Reading the interface between a minibinder and a DUF1236 protein

The target is a DUF1236 domain-containing protein from Aurantimonadaceae, or possibly one domain of it: MIRRFGLVAALTFGLAGAATAQSSIYDYALQHPTEDAALTTPPSLGASVPQNVQLHQADDGNGVYGYFFYDGRPVIVDLGTRSIVRIG

The starting binder has 92 residues and four helices: HLSYEERFQLATELYKEGYQAISLEKDDDKRSEIFTDPVAEVKANTPGFTNEFYLKAQILALEQIDGKKYDAKEIDSLLANLRENLAAVEAQ

Predicted structure:
């Protein structure tokens, strides 16, 4: 039980850093829009990004997140796993 | 020091918890916050691992979720996406 709290605390620490990084890449993407990715189905949270979709990074980013646009909105991707973690 | 198989089982469990939690949440911002945690932990435990590993762990996680208790349509849609992407990765 106490070890579960320790795990949550570790995730909370990681979450705080991840949330800040996601907000930064999201704001960067809004200021640097790209053409919509050619997807046959709309992106969804927790889906994987196909290999043919170009992922963009912020100039001042740490290489953790990338983005692409779909339907005029940014979609945030964890670059290490290619998992969609936020949809604008 | 975890073995490859132990890391795969851990990744599967983390994804499963994440998918179950977002299935119950309606607010898009909260869904993103919730799913970010398991993704970050999976990545932290798998430095240098391949997309094939993550796709397989995500698929196994979703296959273990009781569709009667959770959003079966969302689960099926995610499985279709992940299986298609895995097939593409394996075909090169």
């Amino acid at each position: 039980m106490i070890r579960r709290f320790g795990l949550v605390a570790a995730l909370t620490f990681g979450l705080a850093g991840a949330a800040t990084a996601q907000s930064s890449i999201y704001d960067y993407a809004l200021q640097h829009p790209t053409e919509d990715a050619a997807l046959t189905t709309p992106p969804s949270l927790g889906a994987s990004v196909p290999q043919n979709v170009q992922l963009h990074q912020a100039d001042d980013g740490n290489g953790v997140y990338g983005y692409f646009f779909y339907d005029g909105r940014p979609v945030i991707v964890d670059l290490g796993t290619r998992s969609i973690v936020r949809i604008g | 020091h975890l073995s490859y198989e132990e890391r795969f089982q851990l990744a599967t469990e983390l994804y499963k918890e994440g998918y179950q939690a977002i299935s119950l949440e309606k607010d898009d911002d909260k869904r993103s916050e919730i799913f970010t945690d398991p993704v970050a932990e999976v990545k932290a435990n798998t430095p240098g691992f391949t997309n094939e590993f993550y796709l397989k762990a995500q698929i196994l996680a979703l296959e273990q979720i009781d569709g009667k208790k959770y959003d079966a349509k969302e689960i099926d849609s995610l499985l279709a996406n992940l299986r298609e992407n895995l097939a593409a990765v394996e075909a090169q």

Every structure and outcome here is computed, so the verdicts reflect predictions about the interface and no measured affinity.

The site centres on the target's loop from Leu45 to Gln51 and its strands and turn from Asp78 to Arg86. Binder helices 1 and 2 cover target Leu45 and Gly46, while helix 4 follows the loop onward. Helix 3 meets target Thr81 and Ser83, and helix 2 forms salt bridges with target Asp78 and Arg86. Each variant is made from the best binder so far, the incumbent, and compared with it.

Q: What does Tyr54Thr, in helix 3, do to the starting design?

A: It is predicted to be harmful. The tyrosine rests against target Thr81, which the shorter threonine hardly reaches. Binder Val39 and Lys43 also lose their respective contacts with target Val85 and Gly80, suggesting that the ring helps seat its neighbours.

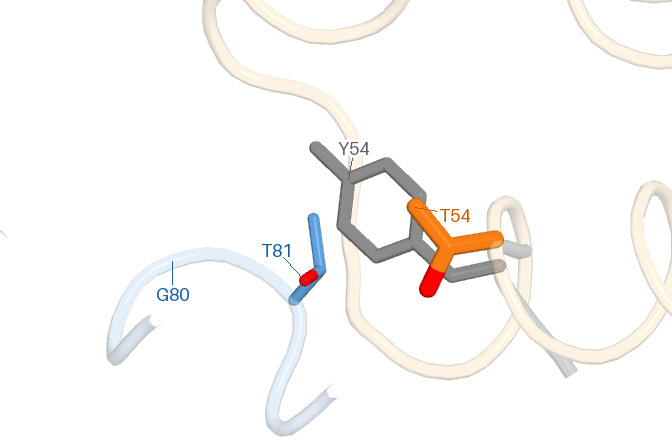
Tyr54Thr, with the old side chain in gray, the new one in orange, and target Gly80 and Thr81 in blue. Here and below, any dashes link polar atoms that lie close in one sampled model; the description keeps to bonds found in a majority of the models.

Q: How do Arg31Tyr and Thr36Leu in helix 2 fare with Leu78Val in helix 4?

A: The variant is a poorer predicted binder. It docks differently, with position 31 leaving target Leu45 and Leu36 lacking the hydroxyl to bond with target Gln22. Val78 meets target Leu45 where leucine covered Gly46 and Ala47. No substitution can be blamed alone.

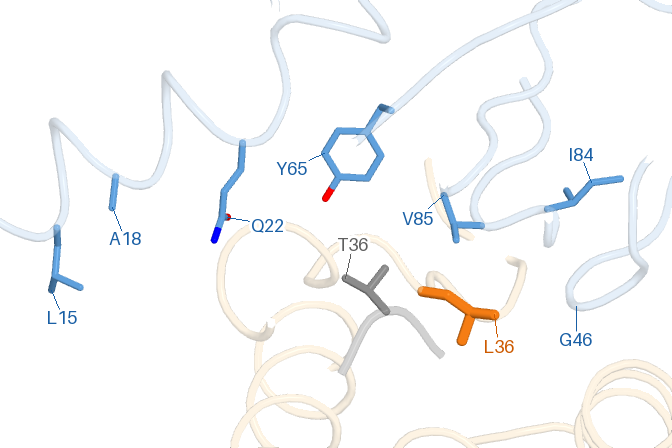
Thr36Leu, with target residues including Leu15, Ala18 and Gln22.

Q: What comes of Glu13Lys, Asp37Lys and Asn85His, in helices 1, 2 and 4?

A: They are predicted to be harmless, and the starting design stays. Position 13 is off the interface, and Lys37 gives up contact with target Leu15. His85 trades a hydrogen bond to the target's Ser48 backbone for bonds to the Ser48 side chain and Val49 backbone, which may offset the losses.

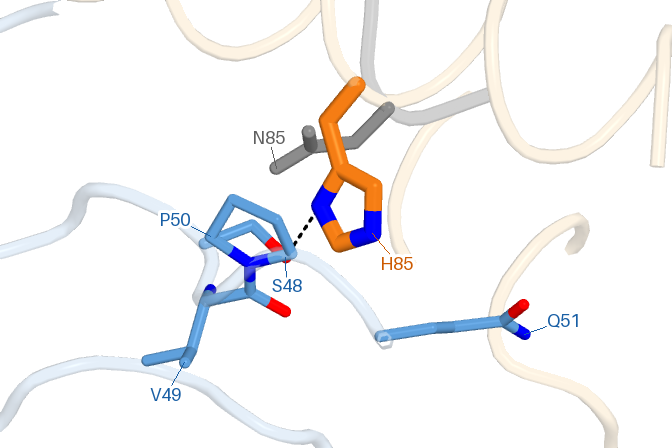
Asn85His beside target Ser48, Val49, Pro50 and Gln51.

Q: What about Asn51Gln, in helix 3?

A: This substitution is predicted to be helpful, and the variant becomes the incumbent. The asparagine only grazes target Ser48, Thr81 and Arg82, whereas glutamine settles against Arg82. It carries the same amide on a chain one carbon longer, so reach is the likely benefit.

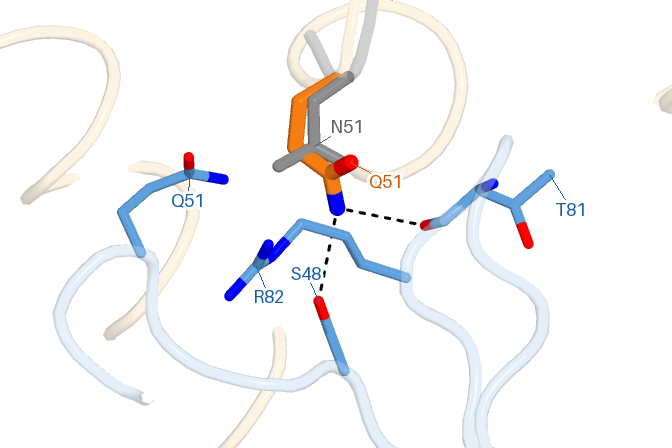
Binder Asn51Gln with target Ser48, Gln51, Thr81 and Arg82.

Q: How does the incumbent respond to Tyr19His, Lys43Glu and Tyr54Lys, in helices 1, 2 and 3?

A: The result is a far poorer predicted binder. His19 loses the tyrosine's hydrogen bond to the target's Gly46 backbone. Glu43 cannot keep the salt bridge with target Asp78 and may be repelled by it. Lys54 still meets target Thr81, but the binder shifts, and its Ile22 and Arg31 come off target Leu45.

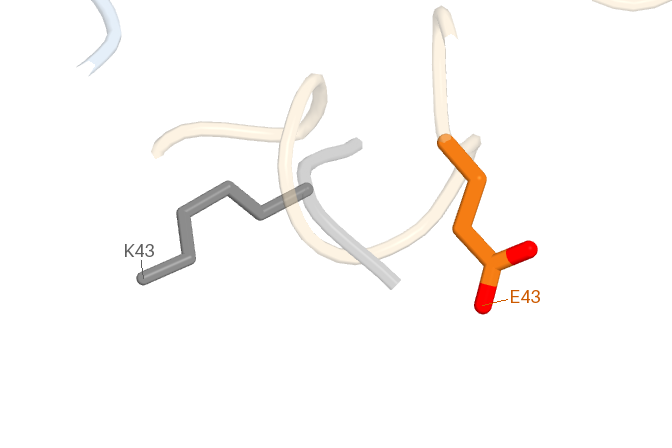
Lys43Glu, with the old binder laid onto the new pose and no target residue near enough to draw.

Q: What happens with Gln58Tyr, in helix 3?

A: It is predicted to be very harmful. Glutamine hydrogen-bonds to target Ser83, while tyrosine leans on target Thr81 and bonds to the Gly46 backbone. The binder moves, separating its Tyr19 from target Gly46 and its Phe35 from target Leu45. The rigid ring apparently fits only by displacing existing contacts.

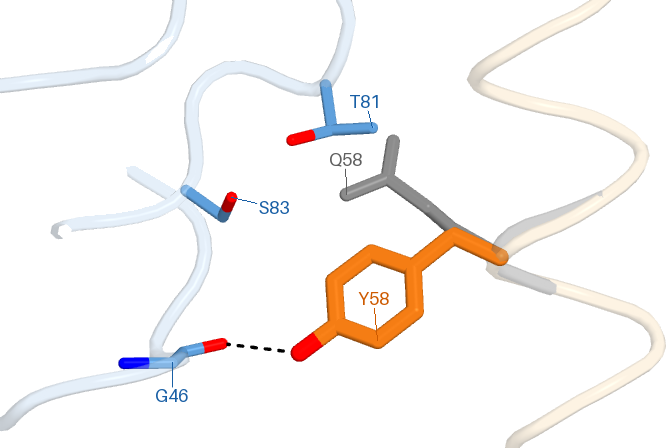
Gln58Tyr near target Gly46, Thr81 and Ser83, with the old binder laid onto the new pose.

Q: What is the effect of Asp37Trp, Gln58Ser and Leu78Tyr, in helices 2, 3 and 4?

A: Predicted binding is about the same, so none is kept. Trp37 lies against target Leu7, Leu11 and Leu15. Tyr78 still covers target Gly46 and Ala47 and adds a hydrogen bond to the Leu45 backbone. The short Ser58, however, loses the bond to target Ser83, so gains and losses may cancel.

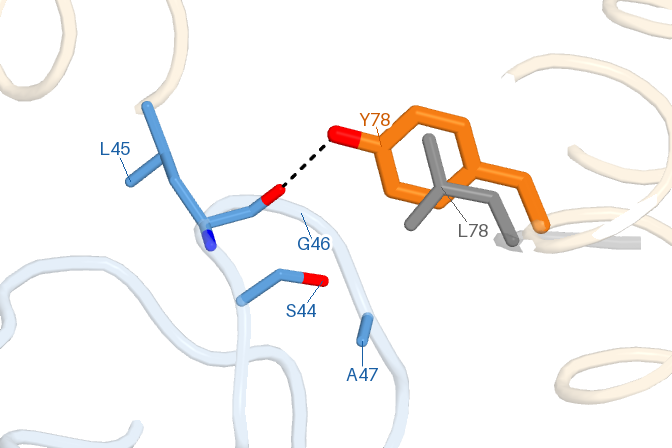
Leu78Tyr alongside target Ser44, Leu45, Gly46 and Ala47.

Q: And Tyr15Phe, Asp29Ser and Leu78Lys, in helices 1, 2 and 4?

A: Together they are predicted to be very harmful. The binder cannot be placed reliably, so its new contacts are unknown. Serine lacks the charge that paired Asp29 with target Arg86, and lysine brings a charge where leucine covered target Gly46 and Ala47. Either could matter, as could losing the hydroxyl at position 15.

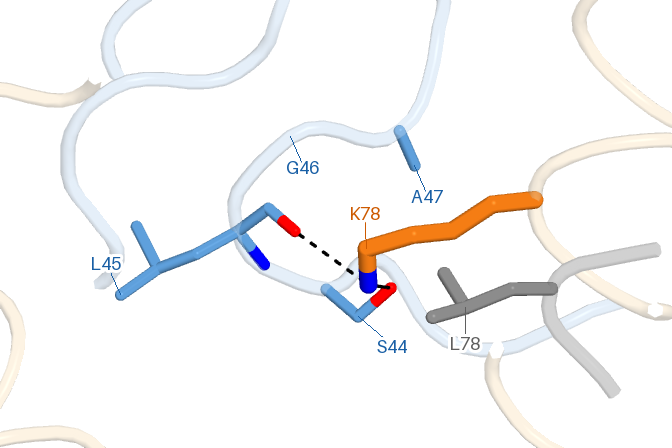
Leu78Lys with the target loop from Ser44 to Ala47.

Q: How does Val39Glu in helix 2 do with Leu78Phe and Glu84Val in helix 4?

A: This is a much poorer predicted binder, again without a trustworthy docking. In the incumbent, Val39 touches target Asp78 and Val85, so glutamate would face a like charge and a nonpolar group. That makes it a plausible cause, since position 84 has no lasting contact and position 78 accepts a ring in another variant.

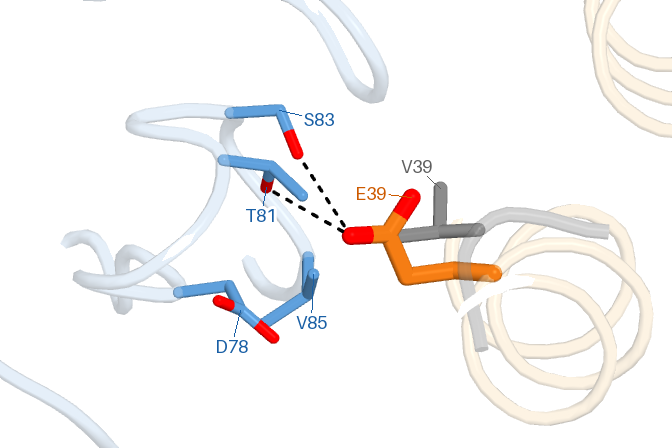
Val39Glu with target Asp78, Thr81, Ser83 and Val85.

Q: What follows from Tyr15Trp, Gln58Lys and Leu82Gln, in helices 1, 3 and 4?

A: The variant is a better predicted binder, and all three substitutions join Asn51Gln in the incumbent. Trp15 rests on target Thr81, which tyrosine only brushed. Lys58 keeps the hydrogen bond to target Ser83 and adds bonds to Ser48 and the Thr81 backbone. Where leucine simply lay against target Ser48, Gln82 bonds to it and to the Gly46 backbone. Long, flexible donors seem to suit these hydroxyls and backbone groups, though the credit cannot be divided.

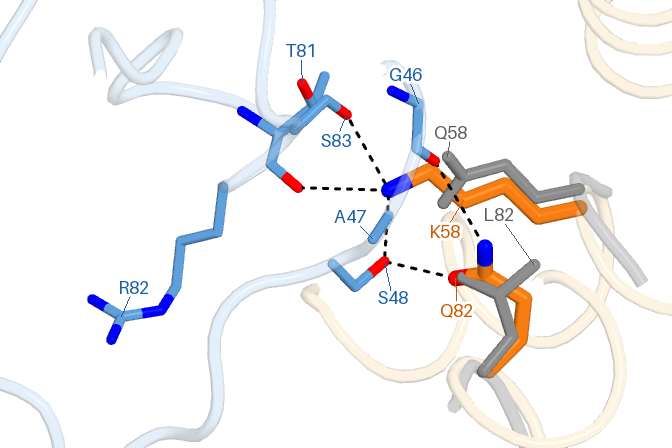
Gln58Lys and Leu82Gln among target residues including Gly46, Ser48, Thr81 and Ser83.

Q: Where do Lys43Gly, Leu55Ser and Asn81Glu, in helices 2, 3 and 4, lead?

A: They are predicted to be strongly harmful. Glycine removes the salt bridge to target Asp78 and may loosen its helix. Glu81 loses the asparagine's bond to the target's Ser48 backbone. Position 55 scarcely meets the target either way, although serine could weaken the binder's own packing.

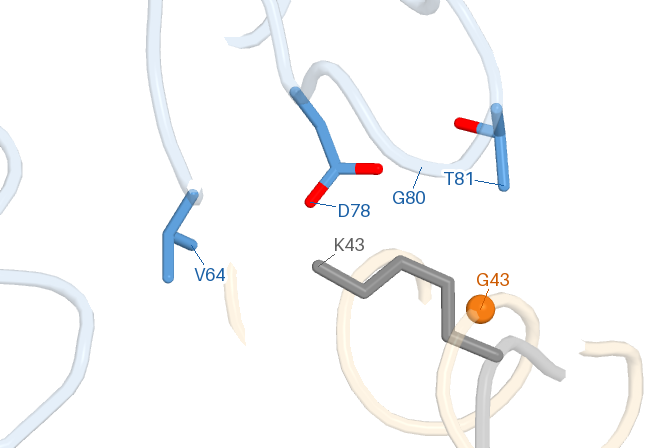
Lys43Gly with target Val64, Asp78, Gly80 and Thr81.

Q: What about Tyr54Phe in helix 3, with Gln82Leu and Asn85Asp in helix 4?

A: The combination gives a poorer predicted binder. Phe54 stays on target Thr81, but Leu82 cannot hydrogen-bond to target Gly46 or Ser48, and Asp85 bonds to that serine's side chain in place of its backbone. Binder Lys58 also loses its bonds to target Ser48 and Thr81. A thinner polar network is the likely cost.

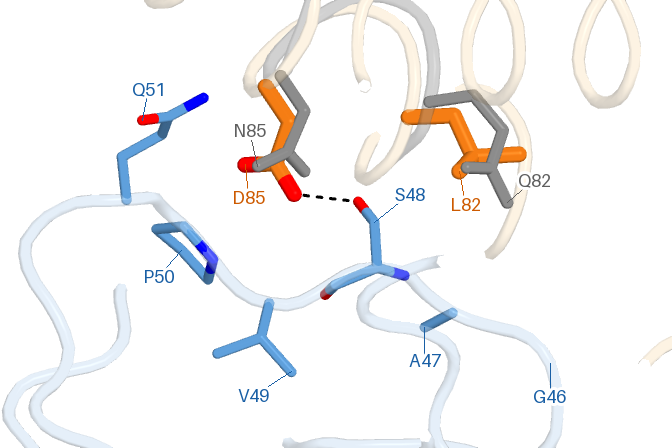
Asn85Asp and Gln82Leu along the target loop from Gly46 to Gln51.

Q: What does Glu41Ile do in helix 2?

A: It is predicted to be harmless, and the incumbent stands. Glutamate has no lasting partner, while isoleucine reaches target Leu11. This nonpolar contact outside the main site appears to add little.

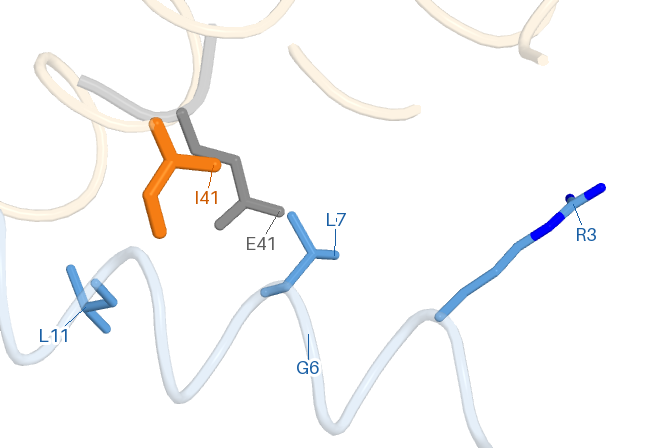
Glu41Ile near target Arg3, Gly6, Leu7 and Leu11.

Q: And Glu41Trp, at the same position?

A: The prediction is again about level. The large ring only skims target Arg4, suggesting that it finds no pocket to fill, and Glu41 is retained.

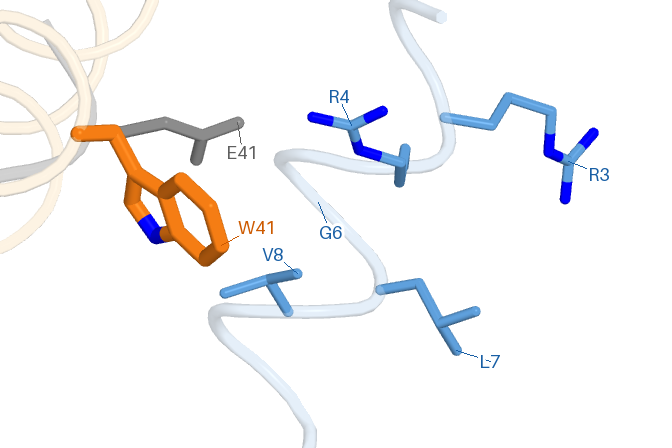
Glu41Trp near target Arg3, Arg4, Gly6, Leu7 and Val8.

Q: How does Trp15Tyr in helix 1 fare with Asn85His and Ala87Glu in helix 4?

A: A far poorer predicted binder results. Tyr15 hardly reaches target Thr81, His85 loses the bond to the target's Ser48 backbone, and position 87 stays off the interface. Binder Lys43 and Lys58 also lose interactions with target Thr81. Asn85His is tolerated in an earlier variant, which casts suspicion on removing the tryptophan, but the surrounding residues differ.

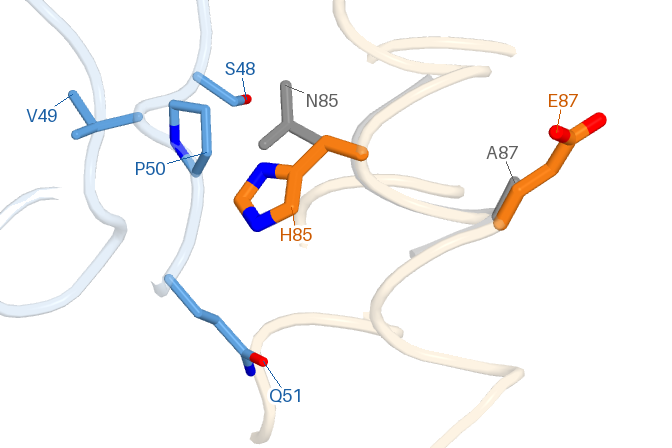
Asn85His and Ala87Glu, with target Ser48, Val49, Pro50 and Gln51.

Q: What comes of Glu13Gln in helix 1, with Glu41Thr and Lys43Gln in helix 2?

A: The set is predicted to be harmless but is not carried forward. Positions 13 and 41 remain without steady partners. Gln43 gives up the salt bridge to target Asp78, while binder Val39 gains contact with target Ser83 and Val85. The bridge thus looks dispensable here, and its loss alone may not explain the variants containing Glu43 or Gly43.

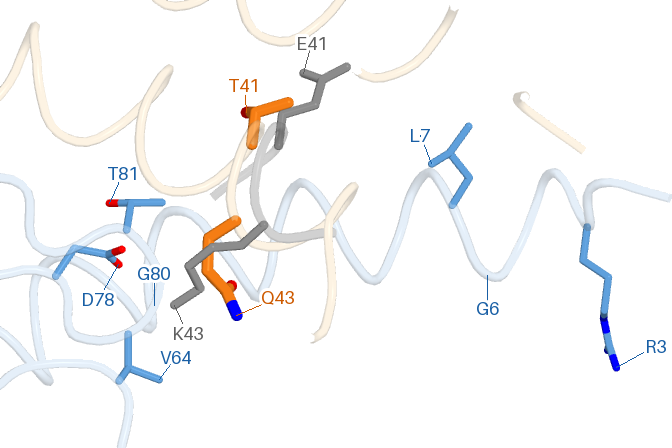
Lys43Gln and Glu41Thr, with target residues including Leu7, Asp78, Gly80 and Thr81.

Q: What happens with Ser32Asn, in helix 2?

A: It is predicted to be very harmful. Serine hydrogen-bonds to the backbone of target Val85, whereas asparagine lies against Arg86 and bonds further along, to the Ile87 backbone. Binder Arg31 leaves target Leu45, and binder Val39 leaves target Asp78. The longer side chain probably disturbs how helix 2 sits against the strand.

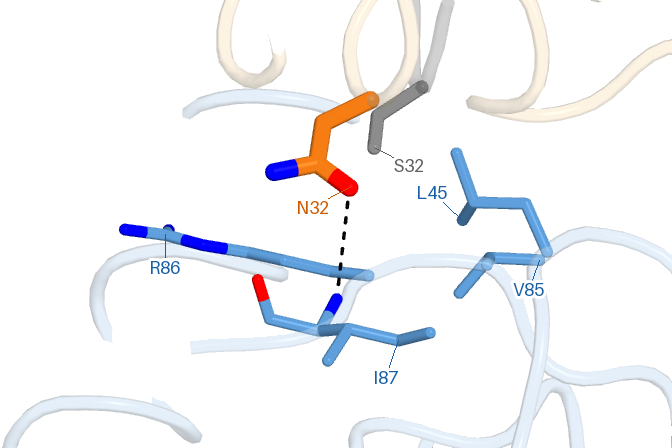
Ser32Asn with target Leu45, Val85, Arg86 and Ile87.

Q: What is the effect of Leu14Lys, in helix 1?

A: Predicted binding hardly changes, and the incumbent stays. Neither side chain holds a contact with the target. Binder Gln92 loses its hydrogen bond to target Gln51, apparently at little cost.

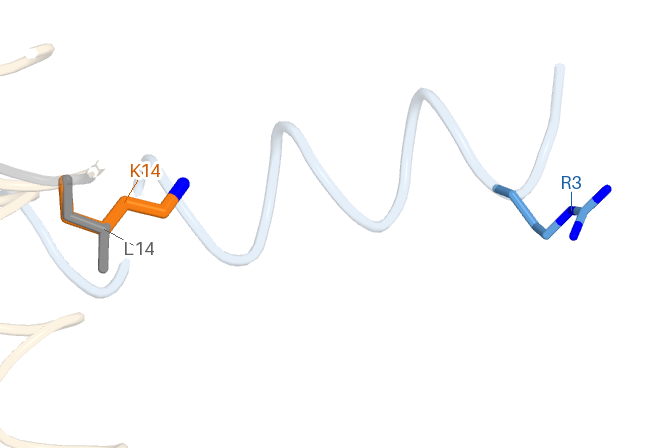
Leu14Lys with target Arg3.

The best design overall carries Tyr15Trp, Asn51Gln, Gln58Lys and Leu82Gln. It is a far better predicted binder than the start, and its interface is modelled with confidence.

Its sequence is: HLSYEERFQLATELWKEGYQAISLEKDDDKRSEIFTDPVAEVKANTPGFTQEFYLKAKILALEQIDGKKYDAKEIDSLLANQRENLAAVEAQ

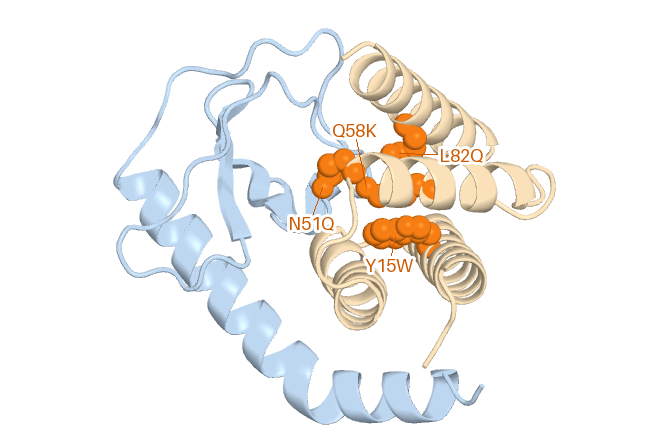
The whole final complex, with the target in pale blue, the binder in pale orange, and side chains that differ from the start as orange spheres.

Against this target, the predictions favor polar side chains long enough to reach the loop around Ser48 and the turn around Thr81. The binder's Lys58 links those regions, while its Asn81, Gln82 and Asn85 bond to the loop's backbone and its Gln51 reaches target Arg82. Large rings at binder positions 15 and 54 suit target Thr81. Of the retained substitutions, only Asn51Gln is shown to help on its own.

The predictions also favor preserving the small Ser32 against the target's Val85 backbone, the nonpolar Val39 beside target Asp78, and the cover that binder Tyr19, Ile22, Arg31, Phe35 and Leu78 give target Leu45 through Ala47. Binder position 43 accepts lysine or glutamine, and positions 13, 14, 37 and 41 tolerate the changes tried without gain.

The clearest things to avoid in the binder are asparagine at 32, threonine at 54 and tyrosine at 58. Acidic residues at 39, 43 or 81, glycine at 43 and lysine at 78 are suspect, though seen only in combinations. A new hydrogen bond seems most useful when it leaves the binder seated over target Leu45 and Gly46.